User: A phenylalanine sits on a loop of the target, Cupin, in a site rich in prolines and histidines. What does this surface want from a minibinder?

Target: MLYKRDENAGGYFEPAAGVGIKSMVYGEKTHMCEFKLRKGSRLPDHSHPHEQTGLVVSGRIIINIDGKDFDAGPGDAWCIAGGVTHRAEVIDDSIVVEVFSPRREDYISRMGPGPDIPERKATPQP

Starting binder: QNQNVGPEGYTEEEMLLNMLQGLLREMERLKNSSDPADRRRYRESIEQYRDILRVLREYRRSQ

Co-folded model of the target and the binder:
Amino acid sequence: MLYKRDENAGGYFEPAAGVGIKSMVYGEKTHMCEFKLRKGSRLPDHSHPHEQTGLVVSGRIIINIDGKDFDAGPGDAWCIAGGVTHRAEVIDDSIVVEVFSPRREDYISRMGPGPDIPERKATPQP
Amino acid sequence: QNQNVGPEGYTEEEMLLNMLQGLLREMERLKNSSDPADRRRYRESIEQYRDILRVLREYRRSQ
């Protein structure tokens, strides 16, 4: 499976205002997603059984993993084991890539090929 | 095969409920603080709870 960003505009699932999640590619064991994050947004505390690794492509976030804050900018990365509680605060408009294992089926079922995938508030503002 | 109820049973509804539970814990932690930053975070958590609840209601309606 190959993914070209300029050929795959839109298709973001927005479970919280200013937090857009797009499936990029996935296979048998891993699932790569783009998170498009508006400055001032939050992803609240949550956990899931999937292990994840993340990388800030651009912007800046503070990610809290198991109660500890981690200030992350471009090139910074993390691993969150399955079941570990985490949250994020978006300091600047950000693009983050996260890989989950196994696949996040909850992301795929909403982001299928259907035409009604939410596509708002992902565009940077001047 | 493992009897793991984890990833293969983890639905969009479970994701949304998990986030709502996280917001309730945050609100409980902050509700008695007089610190101005905590008061803002408390109000923001209430607003985000409402937004995620709306998303959950839309998901359930589409079932």

Expert: We can compare each replacement with the reference, meaning the best design so far. All structures and binding effects here are computed, with no experimental measurements behind them.

User: In the binder's second helix, Arg41 forms a salt bridge with target Glu89 but lies near the like-charged target Arg42. What does Arg41 to Gly do?

Expert: It is predicted to diminish binding greatly, leaving no reliable bound structure. Losing the bridge and putting flexible glycine in a helix probably outweigh any relief from repulsion.

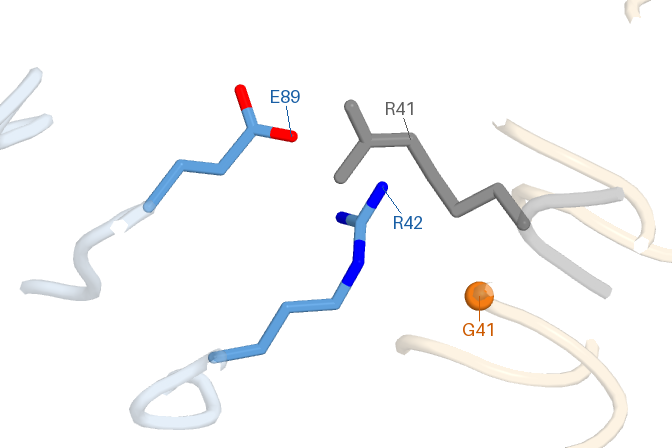
Arg41 to Gly is shown with the old side chain gray, the new residue orange, and target Arg42 and Glu89 blue. Throughout, dashed lines are the polar contacts of just the one model drawn; the description keeps to bonds found in a majority of the models.

User: In the first helix, Leu16 rests on target Pro15, while Asn18 touches target His46 and hydrogen-bonds to the Ser47 backbone. What about Leu16 to Val with Asn18 to Glu?

Expert: This variant is expected to be a weaker binder. Valine leaves Pro15 and only grazes target Phe13, while glutamate keeps His46 and bonds to Ser47. Either the shorter reach or the new charge could be responsible.

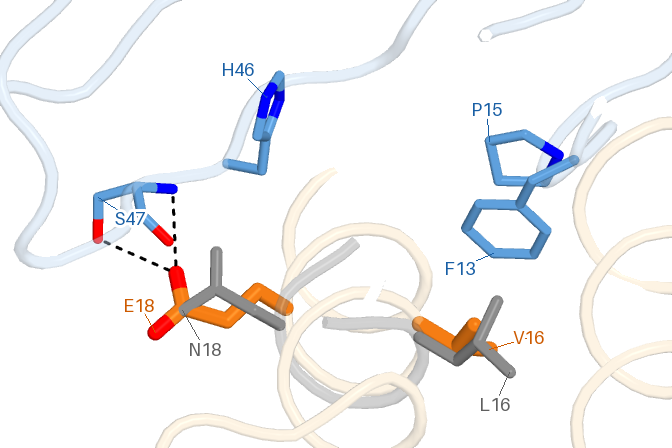
Leu16 to Val and Asn18 to Glu appear with target Phe13, Pro15, His46 and Ser47.

User: Binder loop residue Tyr10 bonds to the target's Ser47 backbone and lies against His48, Pro49, His50 and Asp106. Binder Glu12 touches target Phe13 and pairs with Arg110. Suppose both become Arg?

Expert: The pair is predicted to be strongly deleterious, and the binder's placement becomes uncertain. Lost ring packing and repulsion from Arg110 are both plausible causes.

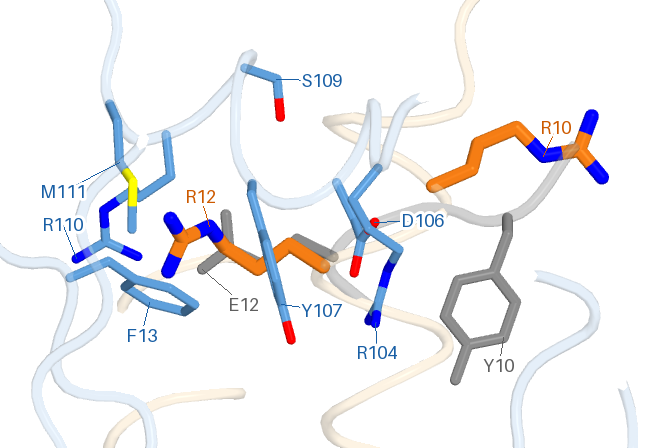
Tyr10 to Arg and Glu12 to Arg are overlaid on the reference pose near target Phe13, Asp106 and Arg110.

User: Glu26, in the binder's first helix, only brushes target Arg42. How does Glu26 to Trp fare?

Expert: It is predicted to diminish binding. Tryptophan also makes little contact, while binder Arg41 moves away from Arg42 and loses its bridge to target Glu89, suggesting an indirect cost.

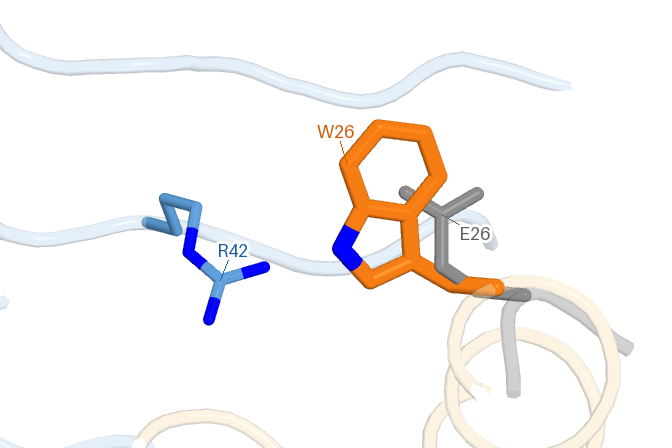
Glu26 to Trp appears beside target Arg42.

User: Gln48, in the second helix, bonds to the target's Arg42 backbone and touches Pro44. And Gln48 to Asn?

Expert: A weaker binder is expected. Asparagine merely skims Arg42, although binder Arg41 now leans on that residue. One carbon shorter, the amide probably cannot reach its backbone partner.

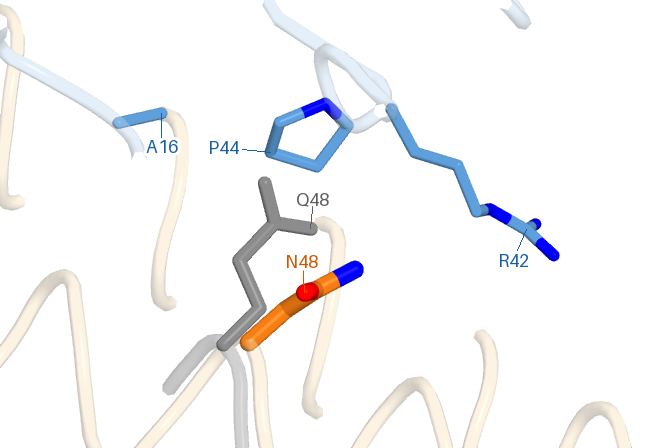
Gln48 to Asn is drawn with target Ala16, Arg42 and Pro44.

User: What about Tyr10 to Ser alone, where the ring lies along target Ser47 through His50?

Expert: That is predicted to diminish binding sharply, and no dependable complex emerges. Serine keeps a hydroxyl, so the ring's reach and broad surface likely matter.

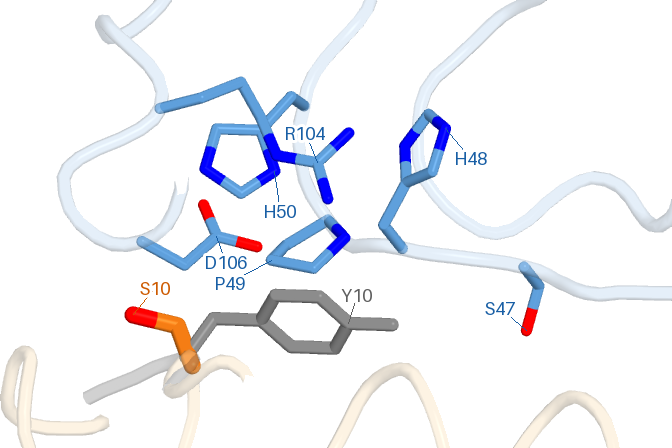
Tyr10 to Ser appears with target Ser47, His48, Pro49, His50 and Asp106.

User: Tyr59, late in the second helix, hardly meets target Arg110. What follows from Tyr59 to Lys?

Expert: The replacement is predicted to be deleterious. Lysine brings a positive charge close to Arg110, so repulsion is the likely cost.

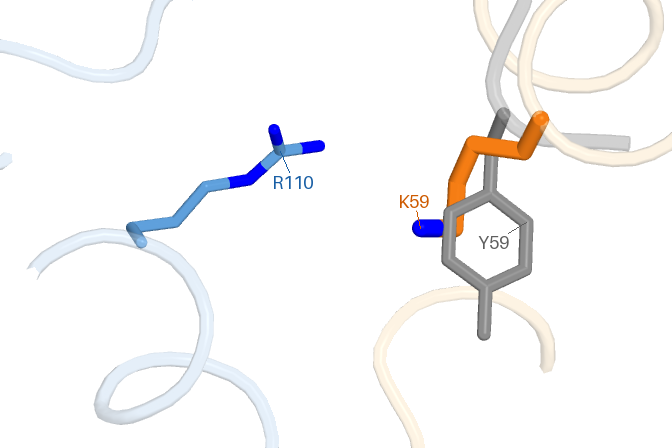
Tyr59 to Lys is shown beside target Arg110.

User: Next is Asn18 to Ser, at the contact with target His46 and the Ser47 backbone.

Expert: This is predicted to boost binding, and the Ser18 design becomes the reference. Both contacts persist, though binder Met15 leaves target Phe13. A smaller polar residue may fit more comfortably, but the contacts alone do not explain the gain.

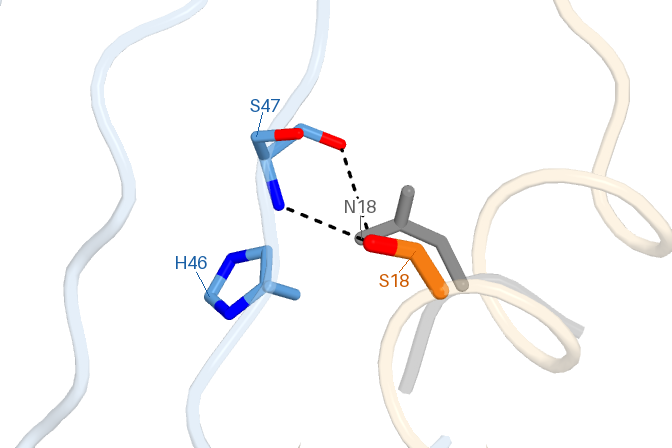
Asn18 to Ser is drawn with target His46 and Ser47.

User: Leu23, in the first helix, sits against target Pro44. What does Leu23 to Phe give?

Expert: It is expected to be a much weaker binder, with no trustworthy placement. The rigid ring may be too bulky for the space beside Pro44.

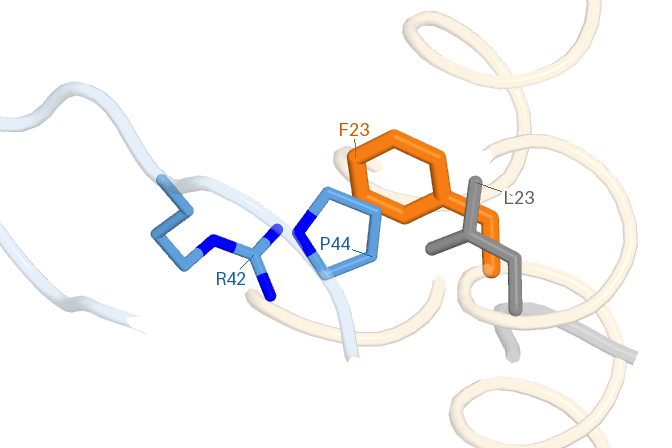
Leu23 to Phe appears with target Arg42 and Pro44.

User: A turn away, binder Met19 touches target Pro15, Pro44 and His46. How about Met19 to Phe?

Expert: This round is predicted to be neutral, so the reference keeps methionine. The ring holds those contacts and adds target Leu43, and binder Met15 regains Phe13. However, binder Gln48 and Ile52 leave Pro44, and Gln48 loses a bond to target Arg42. Gains and losses seem to cancel.

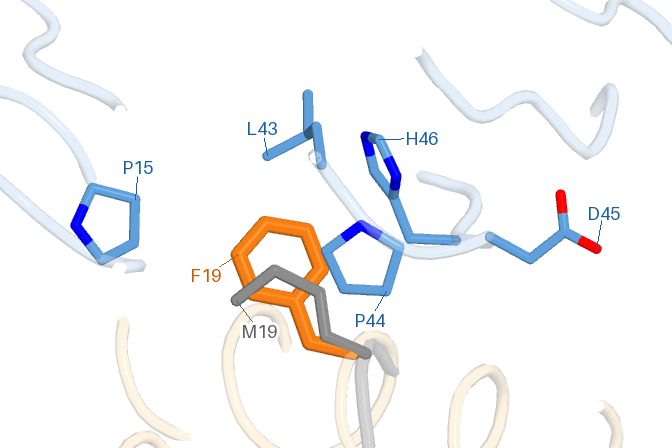
Met19 to Phe is shown among target Pro15, Leu43, Pro44 and His46.

User: Gly22, in the same helix, makes only glancing contact with target Asp45. What about Gly22 to Glu?

Expert: It is predicted to be severely deleterious, without a credible bound arrangement. Glutamate probably crowds a close approach and repels Asp45.

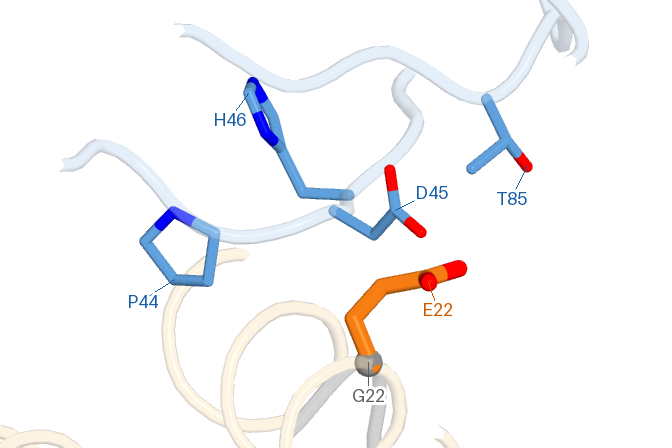
Gly22 to Glu is overlaid on the reference pose near target Pro44, Asp45, His46 and Thr85.

User: Suppose Met19 to Phe comes with Gln48 to Leu? Both old residues touch target Pro44, and the glutamine also hydrogen-bonds to Arg42.

Expert: A far weaker binder is expected, and its position is unresolved. Since Phe19 alone is predicted to be neutral, Leu48 is implicated, at least in this pairing. Its side chain cannot make glutamine's hydrogen bonds.

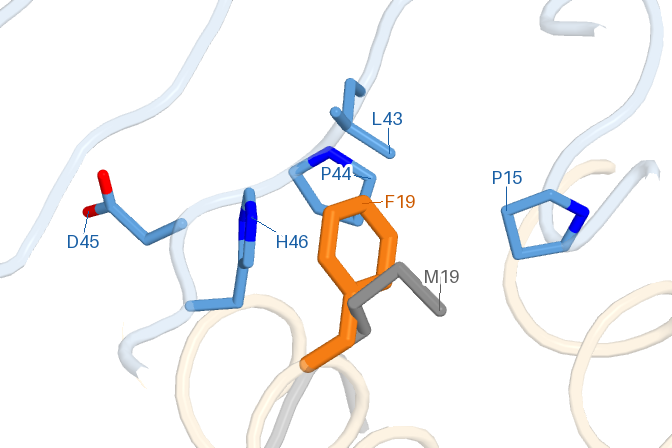
Met19 to Phe is overlaid on the reference pose near target Pro15, Pro44 and His46.

User: Returning to the leucine against target Pro44, what does Leu23 to Glu do?

Expert: It is predicted to diminish binding. Glutamate keeps Pro44 and forms a salt bridge with target Arg42, but the reference's Glu26, Ser45 and Gln48 each lose a polar link to that arginine. The new bridge apparently displaces existing partners, despite extra packing by binder Met15 and Met19.

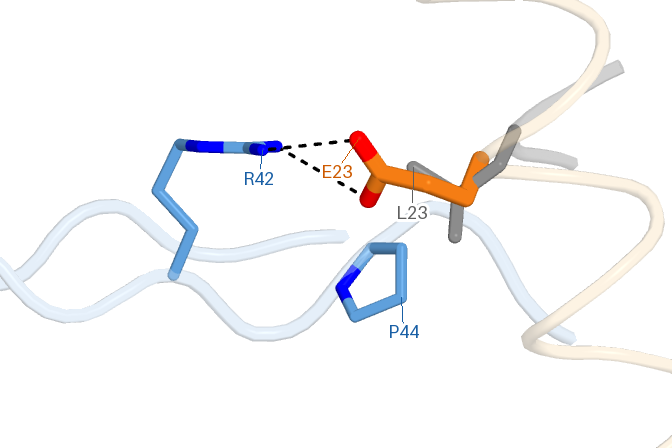
Leu23 to Glu is drawn with target Arg42 and Pro44.

User: In the second helix, Glu44 grazes target Arg42 and Ile52 rests on target Pro44. What about Glu44 to Phe with Ile52 to Arg?

Expert: Together they are predicted to be highly deleterious. Phenylalanine lies against Arg42 and the new arginine bonds to the target's Pro15 backbone, but binder Leu16 and Met19 leave Pro15, and Glu12 leaves target Phe13. Either replacement might be dislodging the first helix.

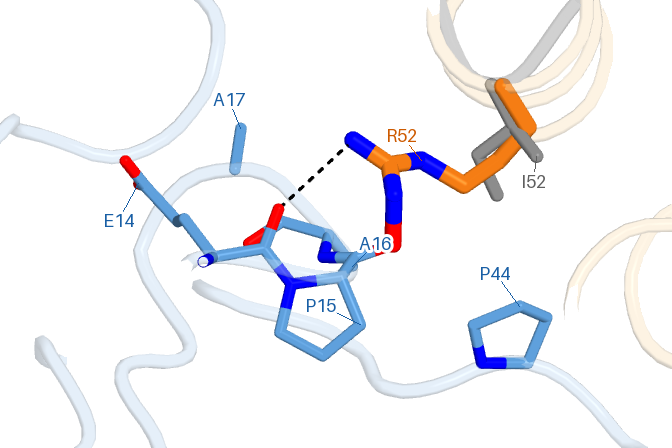
Ile52 to Arg appears with target Pro15, Ala16 and Pro44.

User: And Tyr10 to Glu, where the ring meets target His48, Pro49, His50 and Asp106?

Expert: This is predicted to diminish binding greatly, with no convincing docked structure. Asp106 may repel glutamate, but the missing ring is the simplest explanation covering the serine and arginine variants too.

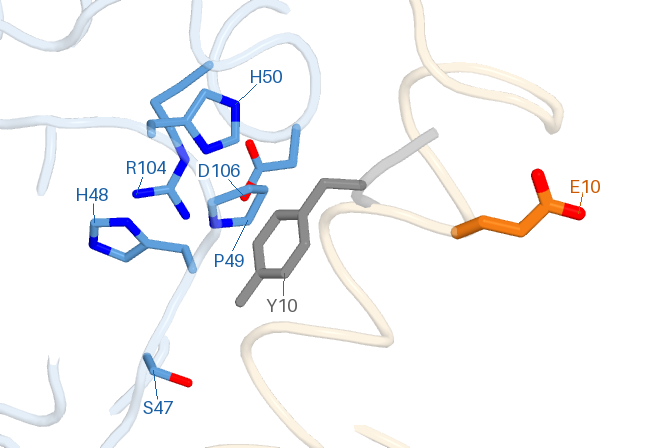
Tyr10 to Glu is overlaid on the reference pose near target His48, Pro49, His50 and Asp106.

User: In the reference's first helix, Met15 touches target Tyr107 and Leu16 touches target Pro15. How do Met15 to Ala and Leu16 to Phe fare?

Expert: The result is expected to be a weaker binder. Phenylalanine spans target Phe13 and Pro15, but alanine scarcely reaches target Arg104 and Asp106, and binder Glu12, Met19 and Gln48 lose contacts. Missing methionine bulk may be the cause, though neither replacement is isolated.

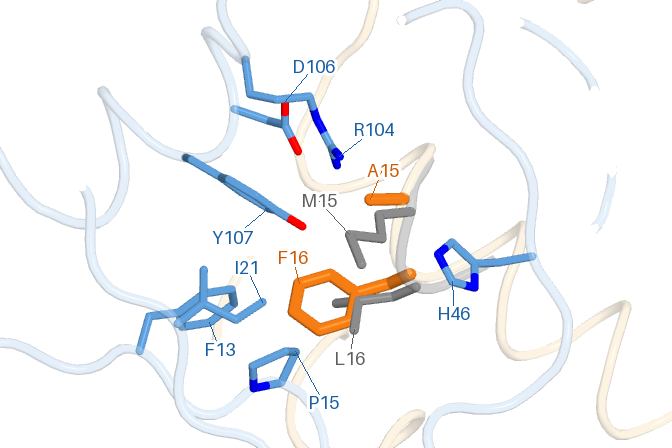
Met15 to Ala and Leu16 to Phe appear with target Phe13, Pro15 and Tyr107.

User: What about Leu16 to Tyr with Val55 to Arg? The leucine touches target Pro15, while the valine, in the second helix, has no consistent target contact.

Expert: The pair is predicted to be beneficial, and both join the reference. Tyrosine keeps Pro15, while arginine bonds to the target's Glu14 backbone and lies over Pro15 and Ala16. Binder Met15 trades target Tyr107 for Phe13, Met19 leaves Pro15, and Ile52 leaves Pro44. Arginine's reach plausibly extends the interface, but the credit belongs to the pair.

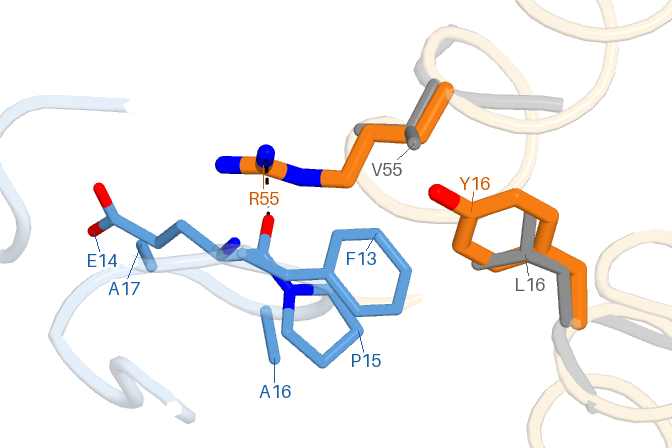
Leu16 to Tyr and Val55 to Arg appear with target Glu14, Pro15 and Ala16.

User: Which design is best overall, and what does this target want?

Expert: The best carries Tyr16, Ser18 and Arg55. It is expected to be a much stronger binder than the start, with a confidently modelled interface.

Final binder: QNQNVGPEGYTEEEMYLSMLQGLLREMERLKNSSDPADRRRYRESIEQYRDILRRLREYRRSQ

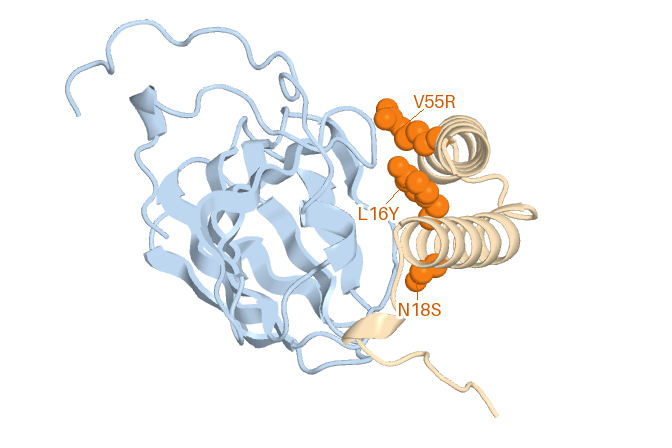
The final complex shows the target pale blue, the binder pale orange, and the side chains changed from the start as orange spheres.

The predictions favor an aromatic Tyr10 along the target's histidine-rich loop, a small polar residue at binder position 18, and glycine at 22. Hydrophobic binder residues 15, 19, 23 and 52 cover target Phe13, Pro15, Ala16 and Pro44, with phenylalanine tolerated at 19 but disfavored at 23. Binder Tyr16 and Arg55 together suit the Pro15 loop.

Around this core, they favor binder Glu12 paired with target Arg110, binder Arg41 with target Glu89, and binder Glu26, Ser45 and Gln48 around target Arg42. They argue against positive charge near Arg110, an acid beside target Asp45, shortening Gln48 or removing its amide, and new contacts that displace established ones.